Student: The target is an ABM domain-containing protein from Oscillospiraceae: MLLLSVKYTARPGGGEKFVREITDSGILDAVRAEDGCISYDYYFSAESPDTVLLIEKWASPEQQEAHIQSAHMAELMNIKEKYILNTAVEKVVL

The starting nanobody, numbered sequentially along its chain, is: QVQLVESGGGLVQPGRSLRLSCAASGYTISNHRLAWYRQAPGKQRELVASIEELGFIYYADSVKGRFTISRDNGKNTVYLQMNSLKPEDTAVYYCNVNYNSYWGQGTQVTVSS

Structure prediction before any mutation:
Amino acid sequence: MLLLSVKYTARPGGGEKFVREITDSGILDAVRAEDGCISYDYYFSAESPDTVLLIEKWASPEQQEAHIQSAHMAELMNIKEKYILNTAVEKVVL
Amino acid sequence: QVQLVESGGGLVQPGRSLRLSCAASGYTISNHRLAWYRQAPGKQRELVASIEELGFIYYADSVKGRFTISRDNGKNTVYLQMNSLKPEDTAVYYCNVNYNSYWGQGTQVTVSS
Repeated sequence: MLLLSVKYTARPGGGEKFVREITDSGILDAVRAEDGCISYDYYFSAESPDTVLLIEKWASPEQQEAHIQSAHMAELMNIKEKYILNTAVEKVVL
Repeated sequence: QVQLVESGGGLVQPGRSLRLSCAASGYTISNHRLAWYRQAPGKQRELVASIEELGFIYYADSVKGRFTISRDNGKNTVYLQMNSLKPEDTAVYYCNVNYNSYWGQGTQVTVSS
């Protein structure tokens, strides 16, 4: 099992807009329906809504690799470009 | 102190190639988004190519099939191979690491006959 922690720092006022656009575009539903997606959840920091945490769980590294090759990754990249100031990524094999 | 230093720009004729390099110091580029942006006079800066945090590679439609982004983690360097250059590619090219965190000073690419 693969766990990913992606911490986004968004532009001021951009954290909620970032998550809403991912949800409204249908990307979130599409990712959650992918083979091997155990969970894919966004969280806001208690100290700031512009600090957004994404926790991903995949059944295998191979299924997560297939996820990053999927057709909707370009749209996700475009949404990140609008709102995100920086990221920090951690990967844990469970 | 973090520095990103671009090189490899210049004046070339249409149809020729250039290879841009961006050497990072004071910051390890591994596991971070790497990108090249460009800005032509009077235009907004635009994303040209990126290697996203987990490995997805993006190209702007105007450069697909002509440009290749790559990295060498051992040299802490990101590259942009630019083939079949067109006058429309004339711009200052900027290396970028981790979105707004770090930017190079830019290197001029001029494509004209």

Tutor: All structures here are predicted, and each effect comes from a computed assessment of the interface rather than a measurement.

Student: What does L54I/F56W/Y99F do to the starting nanobody?

Tutor: It is computed to be unfavorable. In CDR2, Ile54 trades the target's Leu4 for Ile68, and Trp56 extends to its Met77. In CDR3, Phe99 lacks the hydroxyl that hydrogen-bonded to the target's Lys80, and the binder's Asn100 loses its backbone bond to Leu85. Those losses may outweigh new CDR1 contacts. The starting design remains the template.

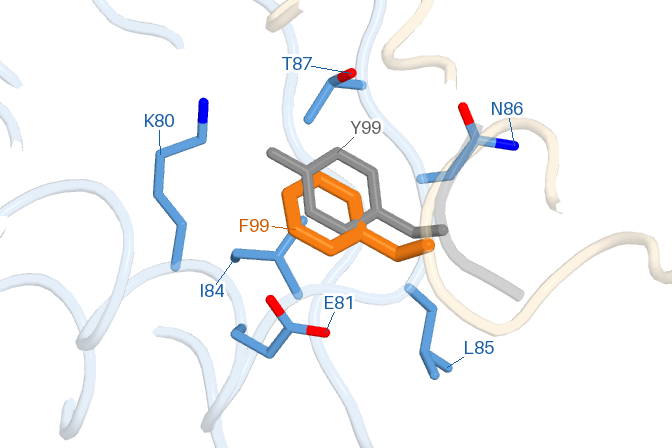
Y99F beside target Lys80 and Ile84 to Thr87, with the old side chain gray, the new one orange and target residues blue. Dashes in these pictures mark polar contacts in a single prediction; only those that persist from model to model count as bonds in the text.

Student: How about E52D/N100K/S101A?

Tutor: The predicted effect is strongly positive. Asp52 in CDR2 keeps the salt bridge to the target's Lys80 with a shorter side chain and leaves its Met77, which the binder's Phe56 now reaches. In CDR3, Lys100 preserves the backbone bond to target Leu85, while Ala101, like the serine, only grazes the target. The contacts don't readily explain so large a gain or single out one change. This becomes the template.

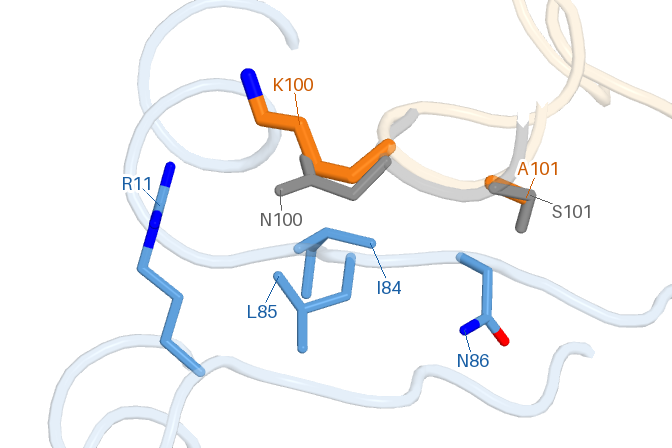
N100K and S101A with target Arg11, Ile84, Leu85 and Asn86.

Student: And R33N/E53A/Y99K on that template?

Tutor: That is computed to be very unfavorable, and no reliable complex emerges. Arg33 in CDR1 formed a salt bridge with the target's Glu81, and Glu53 in CDR2 formed one with its Lys80. Neutral replacements can make neither, and Lys99 could bring a positive charge near Lys80.

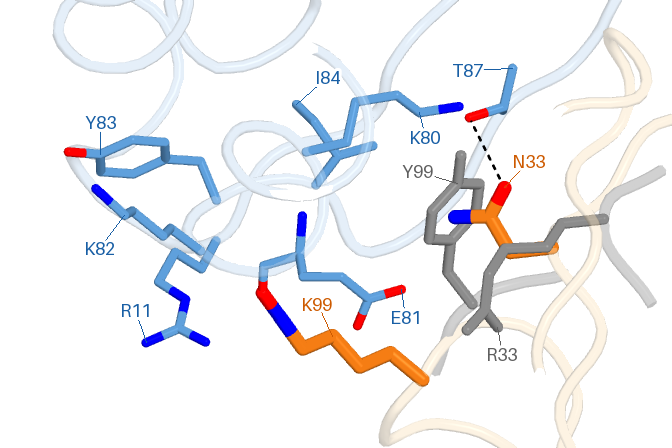
Y99K and R33N with target Lys80, Glu81 and Ile84.

Student: What happens with D52Q/Y58V?

Tutor: The predicted effect is strongly negative, with the binder's placement uncertain. Glutamine lacks the charge that paired Asp52 with target Lys80, and valine offers less surface than the CDR2 tyrosine that lay against target Met77. Either could matter.

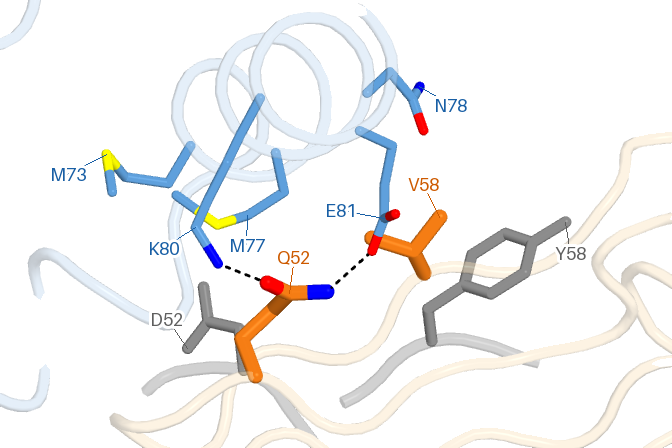
D52Q and Y58V with target Met77, Lys80 and Glu81.

Student: Next is N31D/F56V/Y99T.

Tutor: This variant is computed to be highly unfavorable. Tyr99 covered the target's Lys80 and Ile84 through Thr87, whereas threonine only brushes Ile84 and Leu85. The binder's Asn98 also loses its bond to the backbone of target Thr87. Val56 trades target Ala74 for Ile68, and Asp31 in CDR1 makes no lasting contact. A loosened CDR3 is a plausible cause.

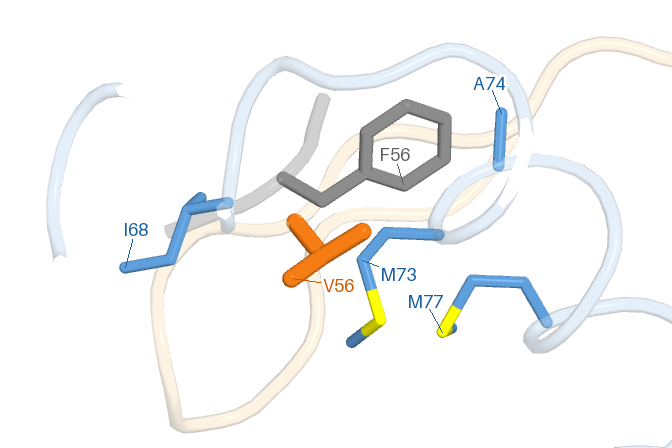
F56V with target Ile68, Met73, Ala74 and Met77.

Student: What about F56I/Y58L?

Tutor: A large negative effect is predicted, although both side chains stay engaged. Ile56 contacts the target's Ile68, Met73 and Met77 but misses Ala74, and Leu58 still meets Met77. Broad aromatic rings may cover this helical surface better than branched chains do, though the contacts alone hardly account for the drop.

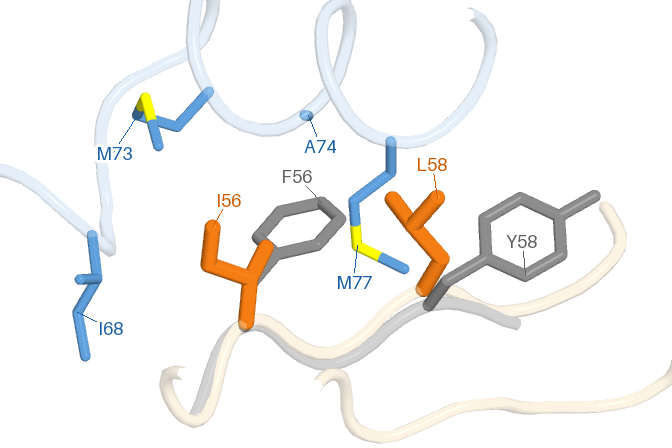
F56I and Y58L with target Ile68, Met73, Ala74 and Met77.

Student: How does D52E/K100D fare?

Tutor: It is computed to be markedly unfavorable. Asp100 keeps the backbone bond to target Leu85 and even adds a salt bridge to target Arg11. Glu52 still pairs with the target's Lys80 and returns to its Met77, which the binder's Phe56 leaves. The longer acid may compete with that ring, or the charge reversal may cost something. An extra salt bridge guarantees no gain.

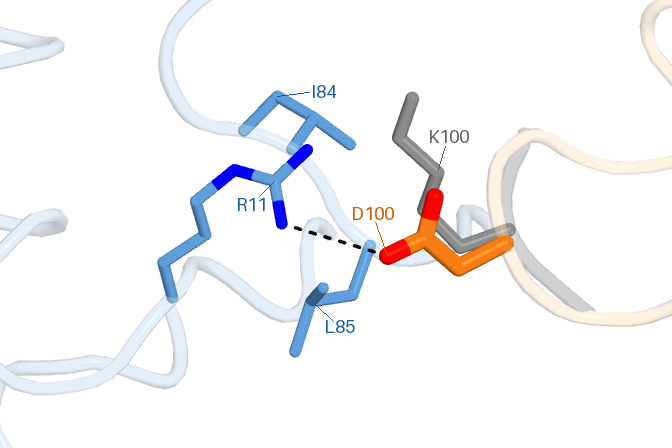
K100D with target Arg11, Ile84 and Leu85.

Student: And E53S/F56W/Y99F?

Tutor: The predicted effect is heavily negative, leaving no dependable binding mode. Serine cannot replace Glu53's salt bridge to target Lys80 and has less surface for target Val89. The two aromatic changes still allowed a docked complex in the first variant, which casts suspicion on E53S, though the background differs.

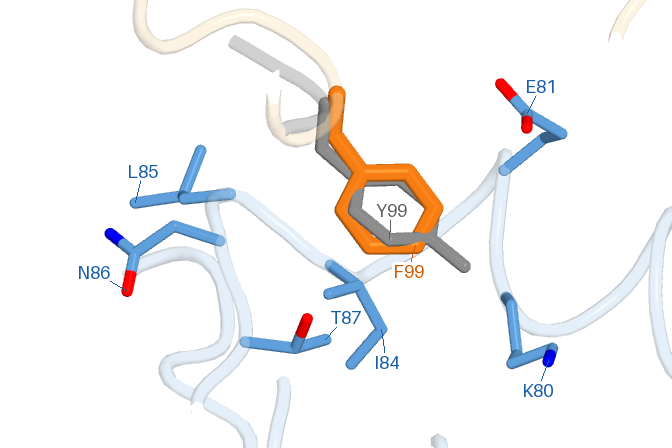
Y99F with target Lys80 and Ile84 to Thr87, the variant overlaid on the template's pose.

Student: What comes of L34V/F56Y?

Tutor: This pair is computed to be favorable. Tyr56 keeps the phenylalanine's contacts with the target's Met73, Ala74 and Met77, adding a hydroxyl with no evident partner. Position 34 in CDR1 makes no persistent target contact before or after, so any influence is probably indirect. The contacts leave the gain unexplained, and both changes enter the template.

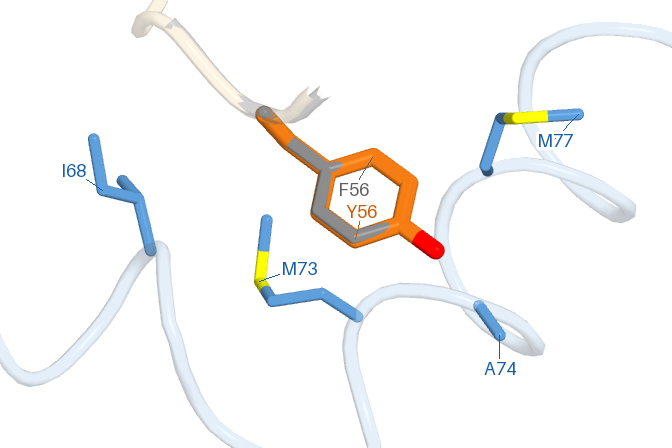
F56Y with target Ile68, Met73, Ala74 and Met77.

Student: What does R33K/E53M do from there?

Tutor: Its predicted effect is strongly negative, and the binder finds no convincing position. Methionine could pack against target Val89 but cannot pair with Lys80. Lysine keeps Arg33's charge, yet has less reach and fewer hydrogen-bond donors for target Glu81.

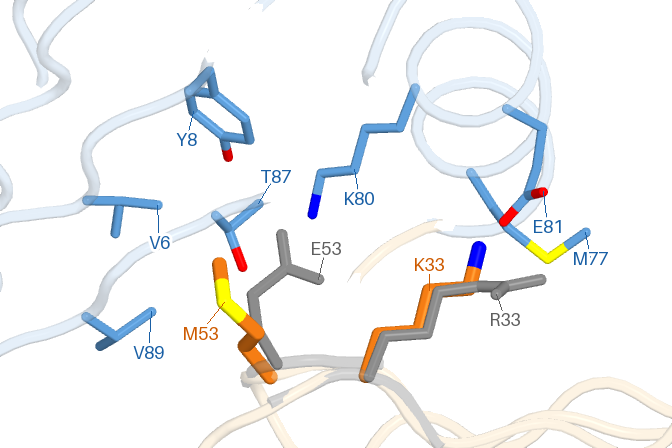
E53M and R33K with target Lys80, Glu81 and Val89, the variant overlaid on the template's pose.

Student: And R33K/D52Y?

Tutor: That too is computed to be very unfavorable, without a trustworthy complex. A bulky neutral ring replaces the small acid facing target Lys80. Both variants carrying Lys33 also remove an acid, so lysine's own effect remains unknown.

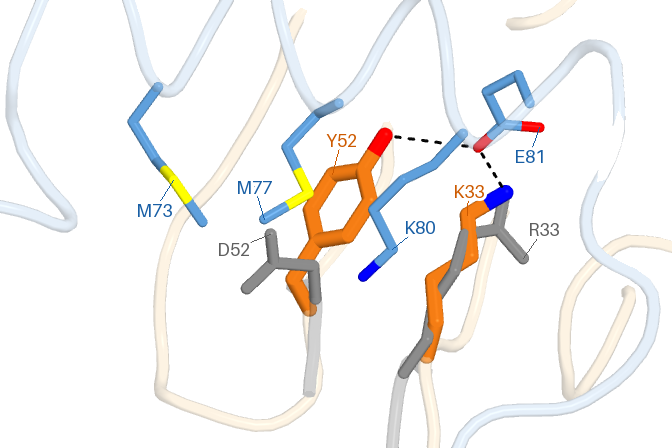
D52Y and R33K with target Met77, Lys80 and Glu81.

Student: How about D52F/L54P/A101H?

Tutor: The prediction is sharply negative, and the docking is unresolved. Phe52 cannot form the salt bridge to target Lys80. Proline may distort CDR2, where Leu54 now rests against target Ile68, and His101 adds bulk at the interface's edge.

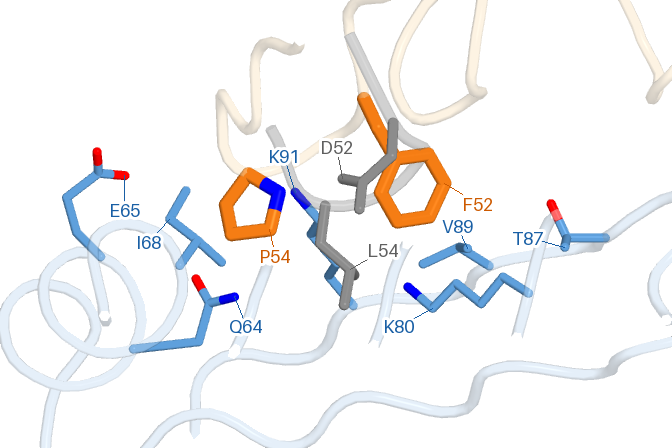
D52F and L54P with target Ile68 and Lys80, the variant overlaid on the template's pose.

Student: What is the result of L54Y/Y99F?

Tutor: It is computed to be strongly unfavorable. Tyr54 keeps the target's Ile68, adds its Leu4, Val6 and Met73, and hydrogen-bonds to its Glu56. Phe99 retains the tyrosine's packing except on target Glu81, which gains a salt bridge from the binder's Lys100. These richer contacts don't explain the decline, though burying target Glu56 could carry a cost.

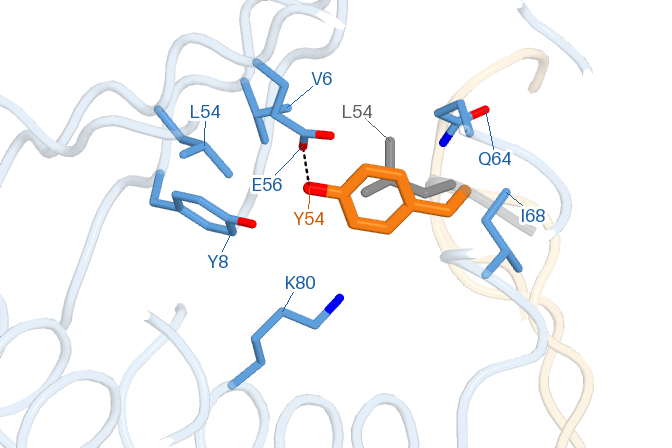
L54Y with target Val6, Tyr8, Glu56 and Ile68.

Student: And L54A/Y56M/Y99L?

Tutor: A large negative effect is predicted, with no well-defined complex. Alanine shortens the side chain that met target Ile68, and both tyrosine rings go, one from the Met73 to Met77 patch and one from the Lys80 to Thr87 region. Together, these changes probably remove too much packing surface.

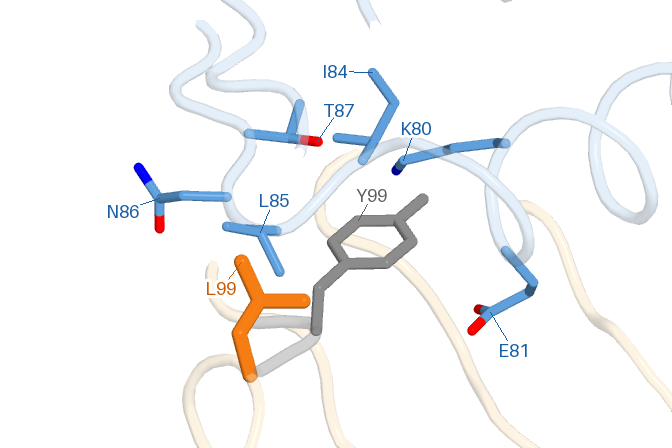
Y99L with target Lys80, Glu81 and Ile84 to Thr87.

Student: What about D52S/Y56F?

Tutor: This is computed to be highly unfavorable, and the binder's orientation becomes uncertain. Phe56 packed against the target's Met73, Ala74 and Met77 in the previous template, so the likelier cause is Ser52, which cannot make the salt bridge to target Lys80.

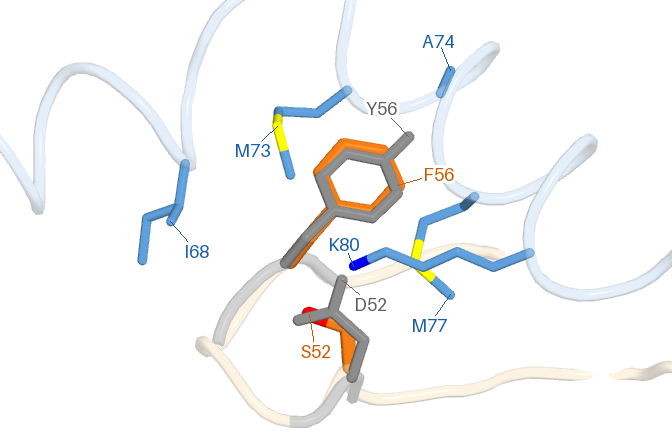
Y56F and D52S with target Met73, Ala74, Met77 and Lys80.

Student: How does L54Q/Y99F do?

Tutor: The predicted effect is negative. Gln54 gives up packing on the target's Ile68 for hydrogen bonds to its Tyr40, Glu56, Lys80 and Gln64, while Phe99 again loses target Glu81. The drop is smaller than with L54Y/Y99F, so glutamine seems better tolerated than tyrosine at 54. Its comparison with leucine is clouded by the accompanying Y99F.

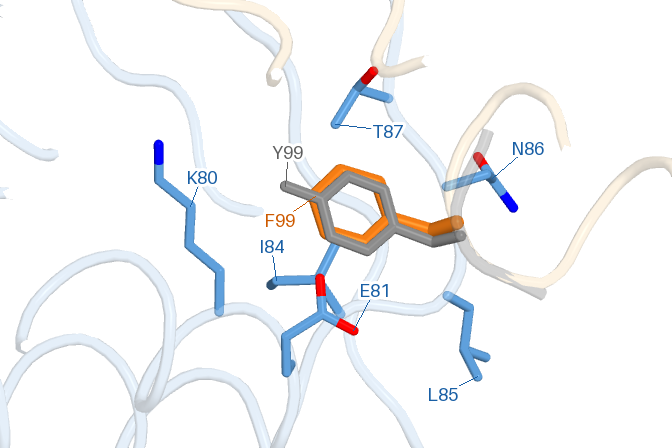
Y99F with target Lys80, Glu81 and Ile84 to Thr87.

Student: And R33E/Y56N/Y58E?

Tutor: It is computed to be severely unfavorable, yielding no credible docking. Glu33 would face the target's Glu81 with a like charge, and polar side chains replace both rings that covered its Met77. Repulsion and lost hydrophobic packing could each contribute.

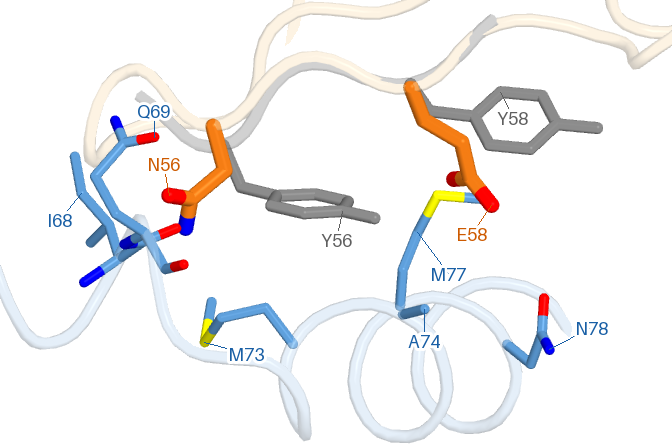
Y56N and Y58E with target Met73, Ala74 and Met77, the variant overlaid on the template's pose.

Student: What happens with R33Y/Y58R/Y99F?

Tutor: The predicted effect is strongly negative. Tyr33 packs against target Met77 and gives up the salt bridge to Glu81. Arg58 takes over that bridge and hydrogen-bonds to target Asn78, while Phe99 loses target Glu81 and Leu85 and gains Met77. Supplying the charge from another position appears insufficient, at least in this combination.

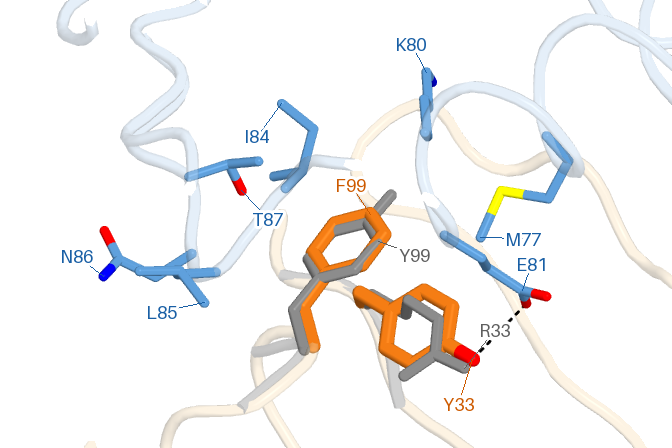
Y99F and R33Y with target Met77, Lys80, Glu81 and Thr87.

Student: And N98Y/Y99L?

Tutor: That is computed to be very unfavorable, with no reliable placement. Asn98 in CDR3 packed against the target's Asn86 and made hydrogen bonds to Thr87, including its backbone, which a large ring is unlikely to reproduce. Leu99 also offers less surface than the tyrosine did.

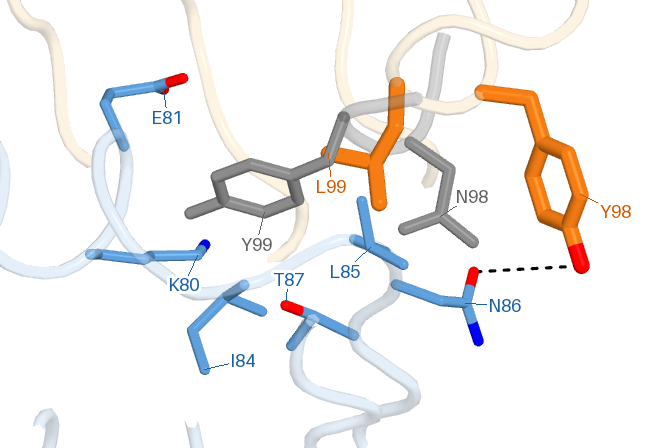
Y99L and N98Y with target Lys80 and Ile84 to Thr87.

Student: Which design is best overall?

Tutor: The template carrying L34V/E52D/F56Y/N100K/S101A is computed to be far more favorable than the start, and its interface is predicted with confidence.

Its sequence is: QVQLVESGGGLVQPGRSLRLSCAASGYTISNHRVAWYRQAPGKQRELVASIDELGYIYYADSVKGRFTISRDNGKNTVYLQMNSLKPEDTAVYYCNVNYKAYWGQGTQVTVSS

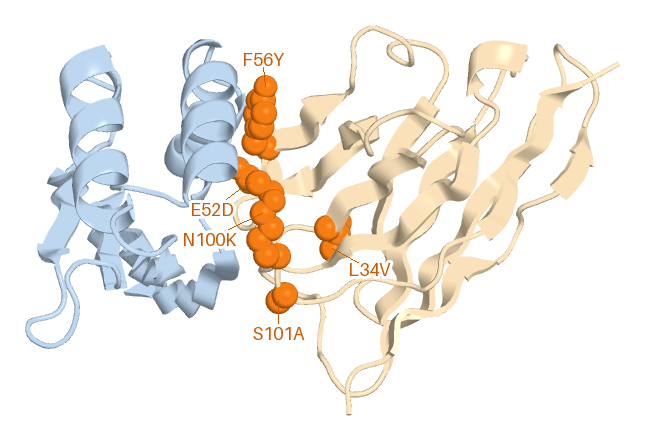
The whole final complex, with the target pale blue, the binder pale orange and side chains that differ from the start as orange spheres.

Student: So what does this target want from a binder?

Tutor: The predictions favor matched charges on the target's helix: binder Asp52 and Glu53 around Lys80, and Arg33 against Glu81. Nearby, they favor aromatic rings at binder positions 56 and 58 over the target's Met73, Ala74 and Met77, with Leu54 against its Ile68. Along the target's strand, they favor Asn98 hydrogen-bonding to Thr87, a broad Tyr99 spanning Lys80 and Ile84 to Thr87, and Lys100 pairing its backbone with Leu85.

They disfavor variants that neutralize either acid, replace Arg33, swap those rings for smaller side chains, or put an acid at 100. Extra contacts alone bring no assured benefit. Because the changes always came in groups, each preference for a single position remains an inference.